Mutating a nanobody against a rhodanese-like protein from Roseburia

An arginine on one of the target's helices offers a binder two surfaces: a long, greasy stem and a charged tip that donates hydrogen bonds. The target is a rhodanese-like domain-containing protein from Roseburia, possibly just one domain of it, and the binder is a nanobody. All structures and effects on binding here are a model's computed estimates, and none has been measured.

Target sequence: MMEKEQMYGFEMIHMKDIQDIMKRERCMVVDLRDNESFRKDHFAGAKNFPFFYFEEWKNEIPQNVSLILYCEHGNQSMLAARKLRRRRGKIYTVMGGYRRKEKD

Starting nanobody: EVQLVESGGGLVQTGGSLRLSCTASGSLSDIIFMGWYRQVPGTQYELVAGIFLTGKTYYEDSVKGRFTISRDNAKNTLYLQMNSLKPEDTGMYYCAGLRFRSDEFSWGQGTQVTVSS

In silico complex, binder last:
């Protein structure tokens, strides 16, 4: 089935899908939350690029890898993905943001 | 700018059902994503369910199988059918949308859902 996410510039996924994507594609996992939230807990291997500074770092992202973006609630990652939609490579966003496990 | 107005909240007993509505001031045809967010007192907002312009839907794990998101393009209205409600579903429910050309989400004012034991 063709995903209309190509028209929007991103595909929405769940946090648990990240591992499967990393197995099939060269990926960079980007945590858009503030540094304090990142230091408390984050997806292993993620790089912290806070959304507040998006305009300063948007051109620092490698062009030839897939991006997996997550934020606190999911809305900022969708916005960032749309702002990056002209880059080469796929962009994924995590539904509902960084999902802490039930007891997390 | 799109205006979103929620309705359908209320008080219901555990096991009950509610249907939330979100009516847009303009056509839904250029809204790429619409969703229902909720805020349980003392917590941050969480995305409960979403629907893309394509019809593809997403659900938070805790509501999957109980809630159904849908849209009626003729009425410019997004619905959330909530079945088998639990006290944990209590919260303020907000409709949010992202238009094709927008750099920001539009938010409604919210409708309260309270599920009693």
């Amino acid at each position: 089935m063709m995903e209309k996410e190509q028209m929007y510039g991103f595909e929405m996924i769940h946090m648990k899908d990240i591992q499967d994507i990393m197995k099939r594609e060269r990926c960079m996992v980007v945590d858009l939350r503030d540094n304090e939230s990142f230091r408390k807990d984050h997806f292993a291997g993620a790089k912290n690029f806070p959304f507040f500074y998006f305009e300063e770092w948007k051109n620092e992202i490698p062009q030839n890898v897939s991006l997996i973006l997550y934020c606190e609630h999911g809305n900022q990652s969708m916005l960032a993905a749309r702002k990056l939609r002209r880059r080469r490579g796929k962009i994924y966003t995590v539904m509902g943001g960084y999902r802490r496990k039930e007891k997390d | 700018e799109v205006q979103l107005v929620e309705s359908g909240g209320g008080l219901v007993q555990t096991g009950g059902s509610l249907r939330l509505s979100c009516t847009a001031s303009g056509s839904l045809s250029d809204i790429i994503f619409m969703g229902w967010y909720r805020q349980v007192p003392g917590t941050q907002y969480e995305l409960v369910a979403g629907i893309f312009l394509t019809g593809k839907t997403y659900y938070e794990d805790s509501v999957k199988g109980r809630f159904t998101i849908s849209r009626d393009n003729a009425k410019n209205t997004l619905y959330l059918q909530m079945n088998s409600l639990k006290p944990e579903d209590t919260g303020m429910y907000y409709c949010a949308g992202l238009r094709f050309r927008s750099d920001e989400f539009s938010w409604g004012q919210g409708t309260q859902v309270t599920v009693s034991s």

Numbering runs sequentially along each chain, without an antibody scheme. The arginine is the target's R82, and it initially hydrogen bonds to the CDR3 backbone. CDR1 and CDR2 cover the target's Y8, F10 and M12, while the framework meets its H73 and M95. All mutations are in the nanobody, and residues are the nanobody's unless assigned to the target. Each mutant is compared with the template, meaning the best design so far.

F33L is predicted to weaken binding. In CDR1, F33 rests against the target's M12 and M78, whereas the leucine version cannot be placed reliably on the target. Methionine side chains fit well against aromatic rings, and leucine probably offers them too little surface. The template keeps F33.

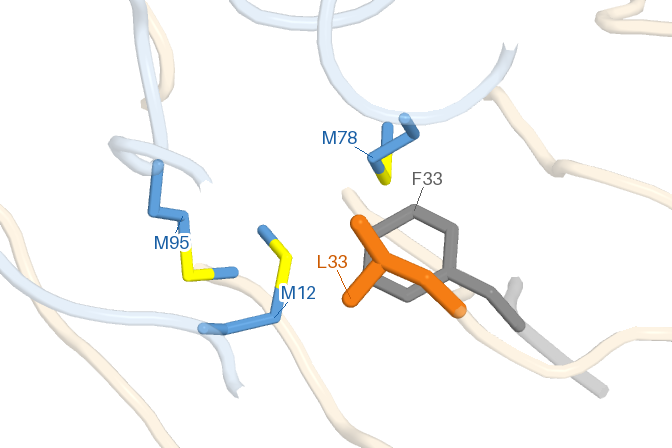
F33L near the target's M12, M78 and M95, with the old side chain in gray, the new one in orange and target residues in blue. Only one of the repeated predictions is pictured each time, with dashes for its possible hydrogen bonds; the text counts only contacts that most of the models share.

With Y58N, predicted affinity increases greatly. The CDR2 tyrosine touches the target's M12 and M95 and hydrogen bonds to the backbone of that M12. Asparagine gives up the bond but still touches both methionines. Elsewhere, T54 leaves the target's K4, while Y37 and Q44 gain hydrogen bonds to the target's H73 backbone and E72, respectively. The smaller side chain may let the framework settle closer. This mutant becomes the template.

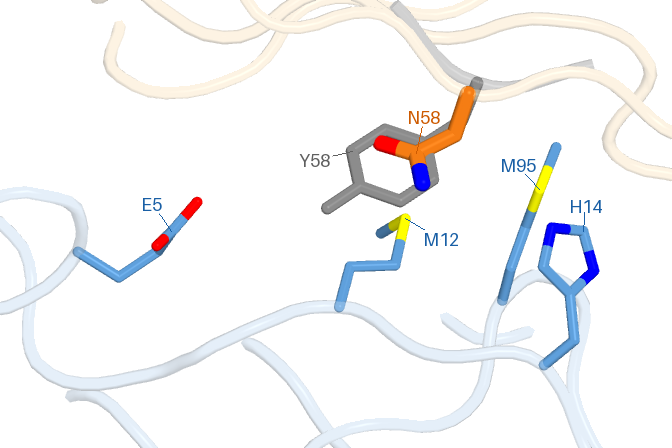
Y58N with the target's E5, M12, H14 and M95.

F52M/K56R/F100M is predicted to bind more tightly. In CDR2, K56 sits near a like charge, the target's K4, whereas R56 forms a salt bridge with the target's E5 and a hydrogen bond to its M12 backbone. Position 52 shifts from the target's Y8, F10 and M12 to its E5 and F10. In CDR3, M100 lies against the target's Y8 and bonds to its R82 through the backbone, where F100 simply leans on that arginine. T54 also gains a hydrogen bond to the target's E5, though D61 loses a salt bridge to its K16. Better charge pairing is a plausible reason, but no single mutation can take the credit. All three enter the template.

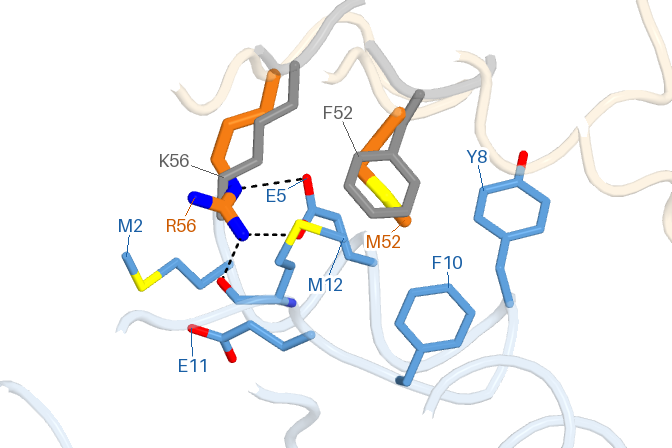
K56R and F52M among the target's E5, Y8, F10 and M12.

I32V leaves predicted affinity essentially unchanged. I32 in CDR1 nestles against the target's Y8, F10 and R82, while the shorter valine only grazes that Y8 and R82. R56 also loses its bond to the target's backbone. These losses apparently cost little, but with nothing gained, I32 stays.

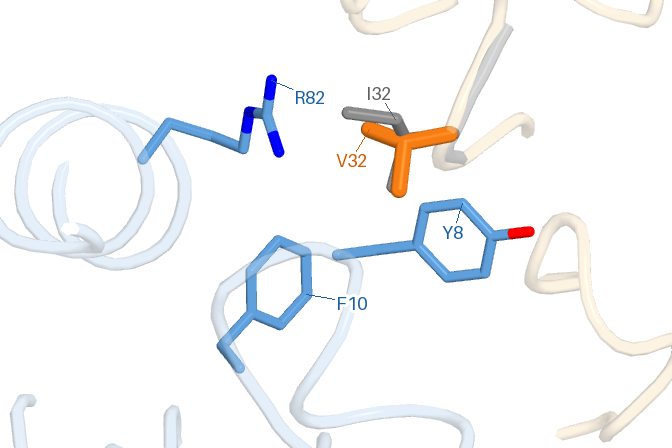
I32V beside the target's Y8, F10 and R82.

F105T is expected to reduce affinity sharply. The F105 ring in CDR3 covers N75, M78 and L79 on a target helix, and with threonine the model finds no dependable binding arrangement. A small polar side chain would presumably leave this largely hydrophobic patch uncovered. F105 is retained.

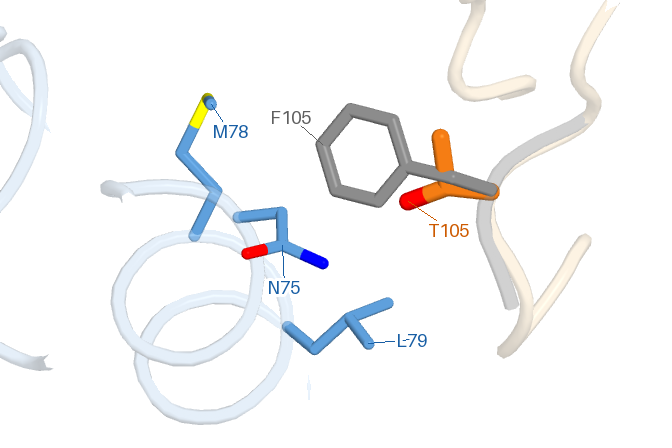
F105T, overlaid on the template's pose, with the target's N75, M78 and L79.

For D103E, predicted binding is about the same. Either acid at this CDR3 position forms a salt bridge with the target's K83, whose flexible side chain can probably accommodate the extra length. The template keeps its aspartate.

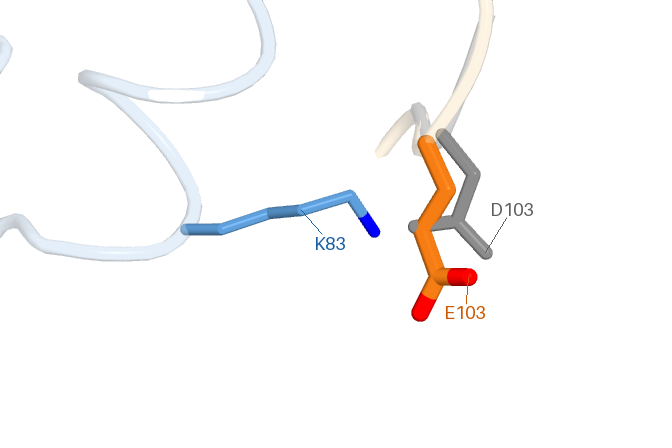
D103E and the target's K83.

I32V/S102G/F105R is predicted to bind much more weakly, with no trustworthy model of the complex. I32V alone makes little difference, and S102 in CDR3 has no lasting target contact, though glycine could loosen the loop. Suspicion falls mainly on F105R, which replaces the ring over the target's M78 and L79 with a positive charge, close to the target's own R82. None of these is kept.

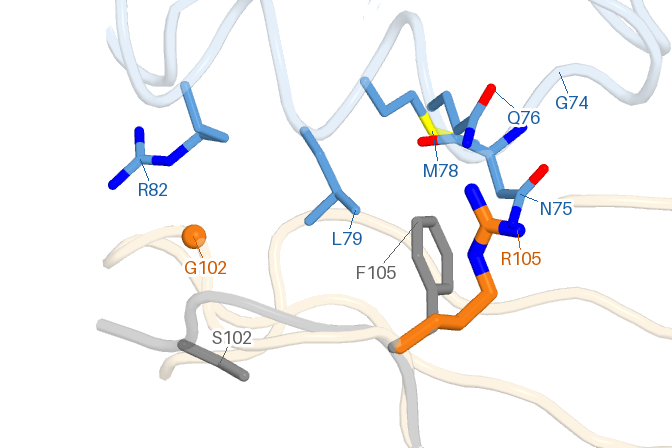
F105R and S102G, overlaid on the template's pose, near the target's N75, M78, L79 and R82.

Predicted affinity decreases steeply with F33L/L53I/R56D, and the nanobody's placement becomes uncertain. F33L is already unfavorable alone. L53I reshapes a CDR2 side chain touching the target's Y8, and R56D turns the salt-bridge partner of the target's E5 into a like charge. The harm may well accumulate, and the template stands.

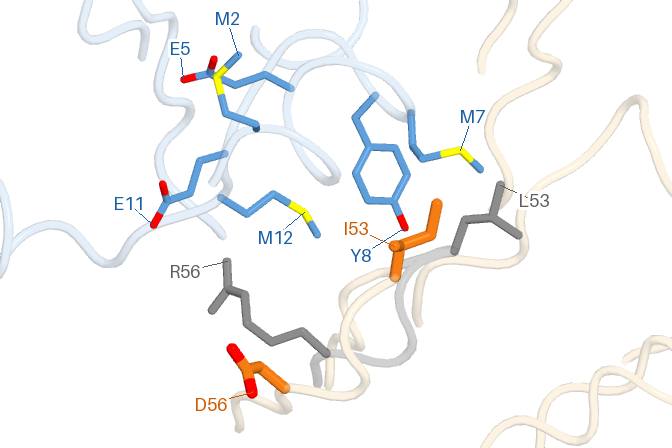
R56D and L53I near the target's E5, Y8 and M12.

S29F/D30S/T57A is expected to enhance affinity. None of these positions, 29 and 30 in CDR1 or 57 in CDR2, holds a steady target contact before or after. The differences lie elsewhere: L98 moves from the target's M78 to its F10, D103 trades a salt bridge with the target's K83 for one with its R82, and Y37 loses its bond to the target's H73. An indirect effect on loop shape is possible, but the contacts do not reveal the cause. This mutant is the new template.

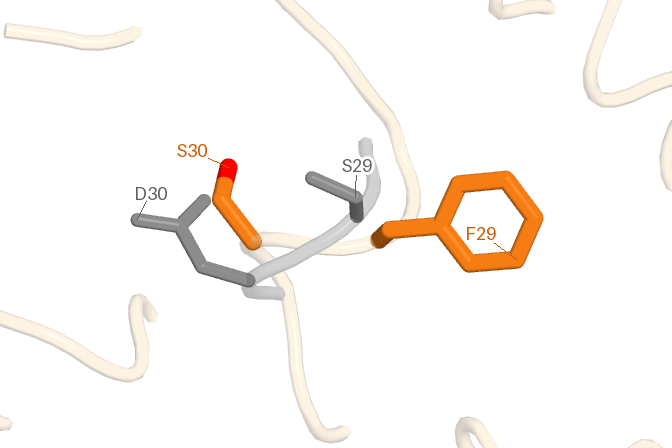
S29F and D30S, with no target residue close enough to be drawn.

D103I is predicted to weaken binding substantially. In this template, D103 forms salt bridges with the target's R82 and R85. Isoleucine can make neither and only brushes the target's L79 and K83, while L98 slips from the target's F10 to its L79. Given the earlier tolerance of glutamate, the negative charge seems to be what matters. D103 remains.

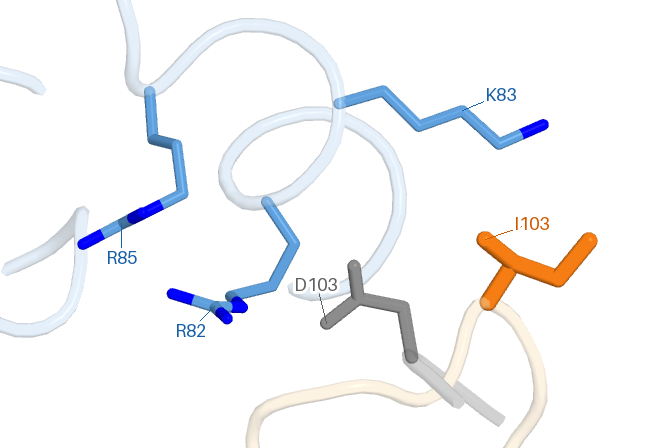
D103I with the target's R82, K83 and R85.

T54K/E104W/F105Y brings a large decrease in predicted affinity and yields no reliable complex. T54 in CDR2 fits against the target's K4, E5 and Y8 and hydrogen bonds to the glutamate, so lysine may crowd the spot or be repelled by the target's lysine. In CDR3, tryptophan adds bulk where E104 just skims the target's L79, and Y105 brings a hydroxyl to the hydrophobic helix patch. Their effects cannot be separated, and all are dropped.

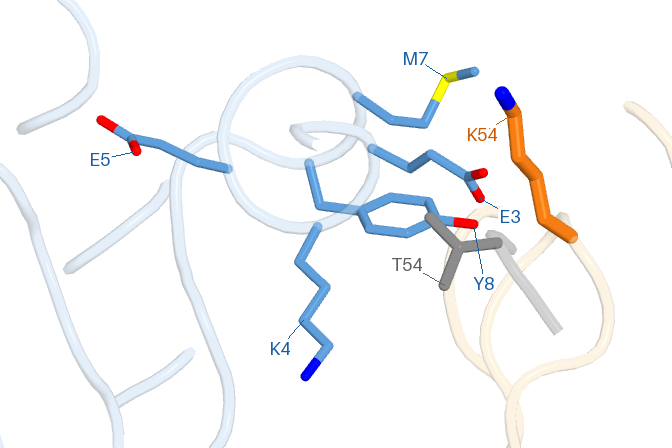
T54K beside the target's K4, E5 and Y8.

I32Q/T54E/M100I is likewise predicted to bind far more weakly, without a well-defined position on the target. All three original side chains touch the target's Y8. Glutamine makes that neighborhood more polar, isoleucine replaces a flexible chain with a branched one, and E54 would put an acid beside the target's E5. Any of these could be responsible, and the template is unchanged.

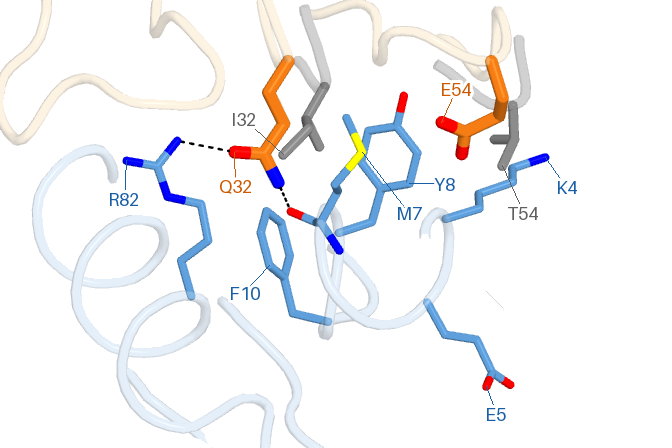
I32Q and T54E near the target's E5, Y8, F10 and R82.

With F33M/R56G/Y59L, expected affinity falls a long way and the docking is uncertain. The ring against the target's M12 and M78 disappears, as does the arginine that pairs with its E5. Y59 in CDR2 has only slight contact with the target's H14 and M95, so the other two losses look like the likelier causes. The mutant is discarded.

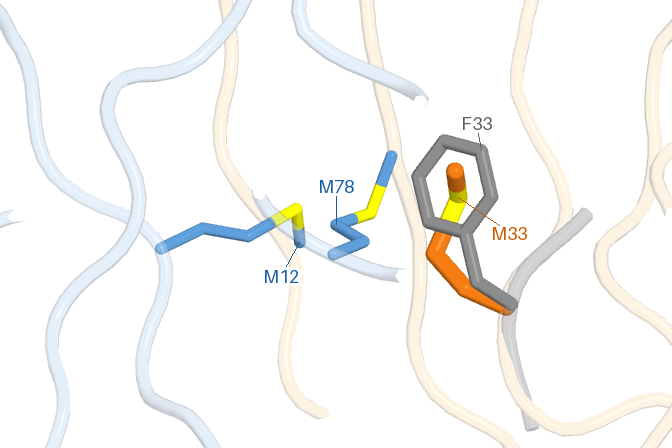
F33M with the target's M12 and M78.

F33Y/M52R/Y59W is expected to reduce affinity greatly, and the model cannot settle on a complex. Position 33 stays aromatic but gains a hydroxyl, and position 59 grows bulkier. R52 could in principle pair with the target's E5, but it also brings charge to where M52 touches the target's F10. The culprit is unresolved, and nothing is carried forward.

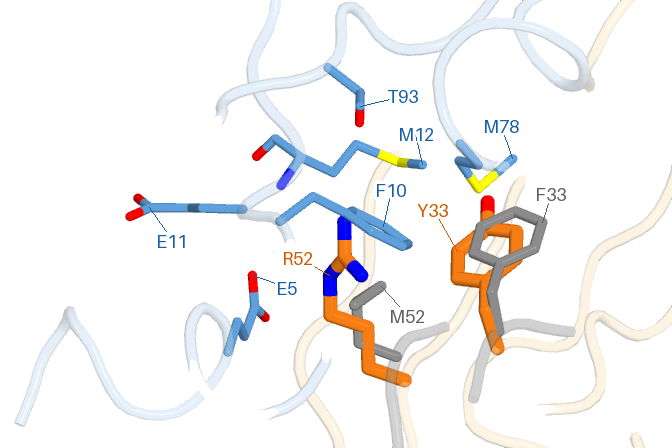
M52R and F33Y, overlaid on the template's pose, with the target's E5, F10, M12 and M78.

L98Q is predicted to make binding much weaker. L98 in CDR3 lies against the target's F10, while the glutamine version has no convincing bound arrangement. The two side chains are similar in size, which suggests that the cost comes from putting a polar amide in a hydrophobic spot. Leucine stays.

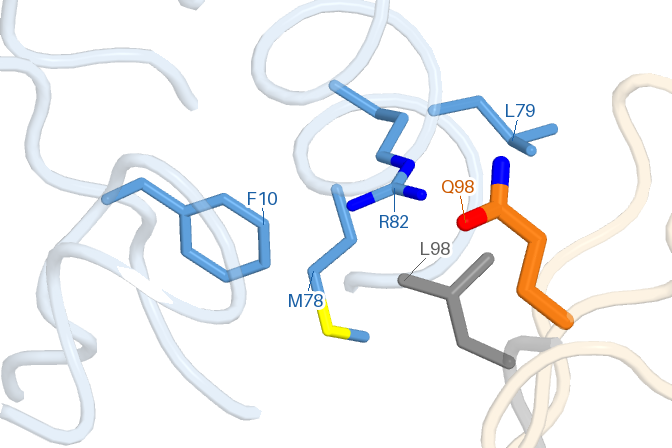
L98Q among the target's F10, M78, L79 and R82.

For G50V/R56Y/N58L, all in CDR2, predicted affinity decreases markedly and the binding mode is left in doubt. Valine adds a side chain where G50 just reaches the target's M95. Tyrosine cannot replace the salt bridge to the target's E5, and leucine cannot make the hydrogen bond that N58 forms with the target's H14 in this template. Lost polar pairings and crowding may both contribute, and none of the mutations is adopted.

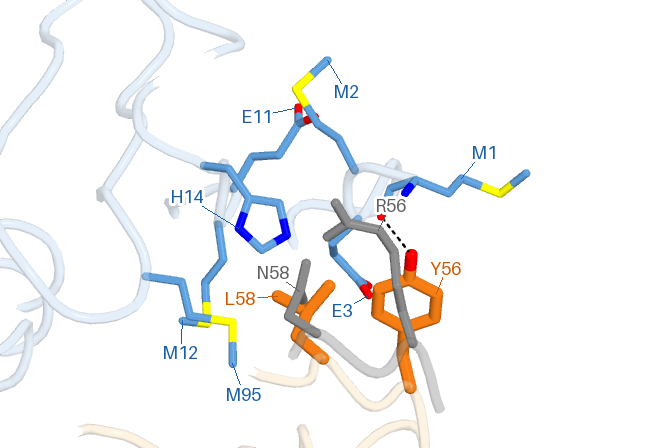
N58L and R56Y near the target's E11, M12, H14 and M95.

F33Y/Y59H/D103E is predicted to bind considerably more weakly. Y33 still meets the target's M12 and M78, and H59 is as peripheral as the tyrosine it replaces. E103 bridges to the target's K83 and R85 but lets go of its R82, and both I32 and L98 come away from the target's F10. Loosening around that ring may matter, though it cannot be traced to one mutation. The template is retained.

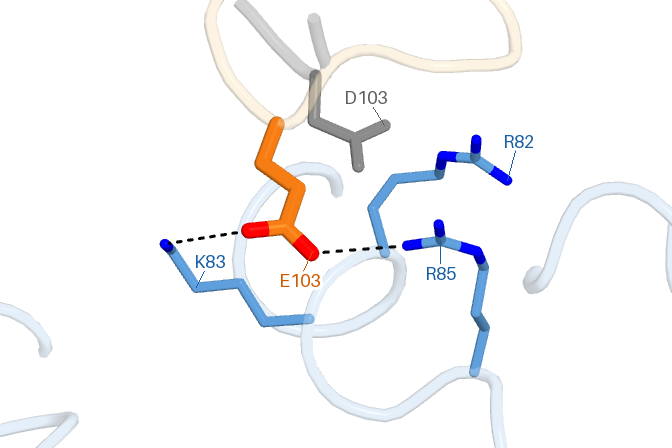
D103E with the target's R82, K83 and R85.

G50Y/Y59V/D103E is also expected to reduce affinity strongly. Y50 gains contact with the target's M12 and M95, and V59 lightly touches the latter, but N58 loses the target's M12 and L98 its F10. E103 pairs with the target's K83 in place of its R82 and R85. The added ring may displace existing contacts, and glutamate may suit this template less than the earlier one. These mutations are left out too.

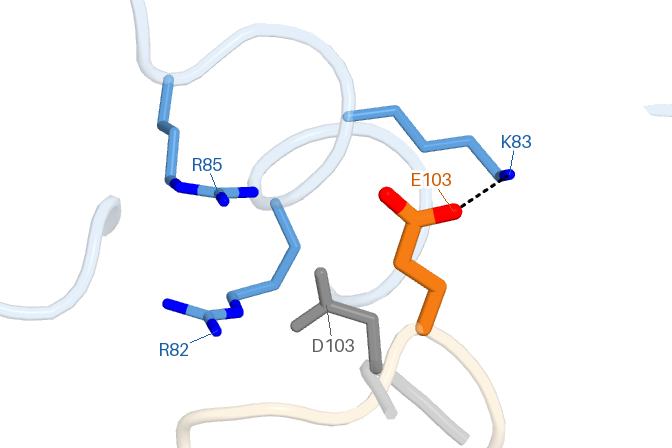
D103E alongside the target's R82, K83 and R85.

F33G/L53I/R56L is predicted to weaken binding severely, leaving no credible complex. Glycine removes the side chain against the target's M12 and M78, isoleucine alters the fit to its Y8, and leucine offers no charge to its E5. The result agrees with the other mutants that change positions 33 and 56 together, and the template holds.

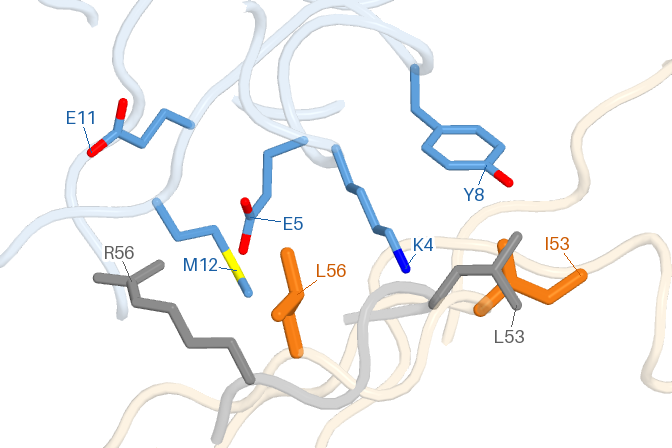
R56L and L53I near the target's E5, Y8 and M12.

The best design overall is S29F/D30S/F52M/K56R/T57A/Y58N/F100M. It is predicted to bind much more tightly than the starting nanobody, and its interface is modelled with confidence.

Final nanobody: EVQLVESGGGLVQTGGSLRLSCTASGSLFSIIFMGWYRQVPGTQYELVAGIMLTGRANYEDSVKGRFTISRDNAKNTLYLQMNSLKPEDTGMYYCAGLRMRSDEFSWGQGTQVTVSS

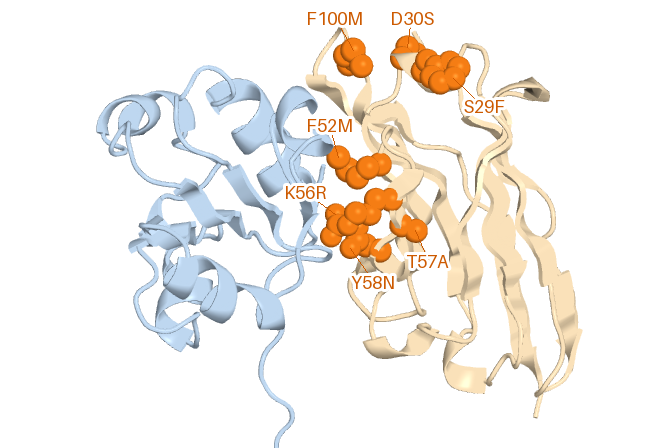
The final complex, with the target in pale blue, the nanobody in pale orange and the side chains that differ from the start as orange spheres.

The predictions favor a hydrophobic center against this target: phenylalanine at 33 for the target's M12 and M78, phenylalanine at 105 for its M78 and L79, and leucine at 98 for its F10. Around that center they favor the compact asparagine over tyrosine at 58, and an acid at 103 facing the target's R82 and R85, with aspartate the safer choice. R56 and T54 pairing with the target's E5, together with M52 and M100, belong to the preferred design, although their individual contributions are untested. Position 32 tolerates either isoleucine or valine.

The predictions argue against giving up the rings at 33 and 105, making 98 polar or removing the charge at 103. Replacing R56 and enlarging G50 also fare poorly, though only in combination with other mutations. Positions that never touch the target still deserve attention, since changing them can improve the predicted fit.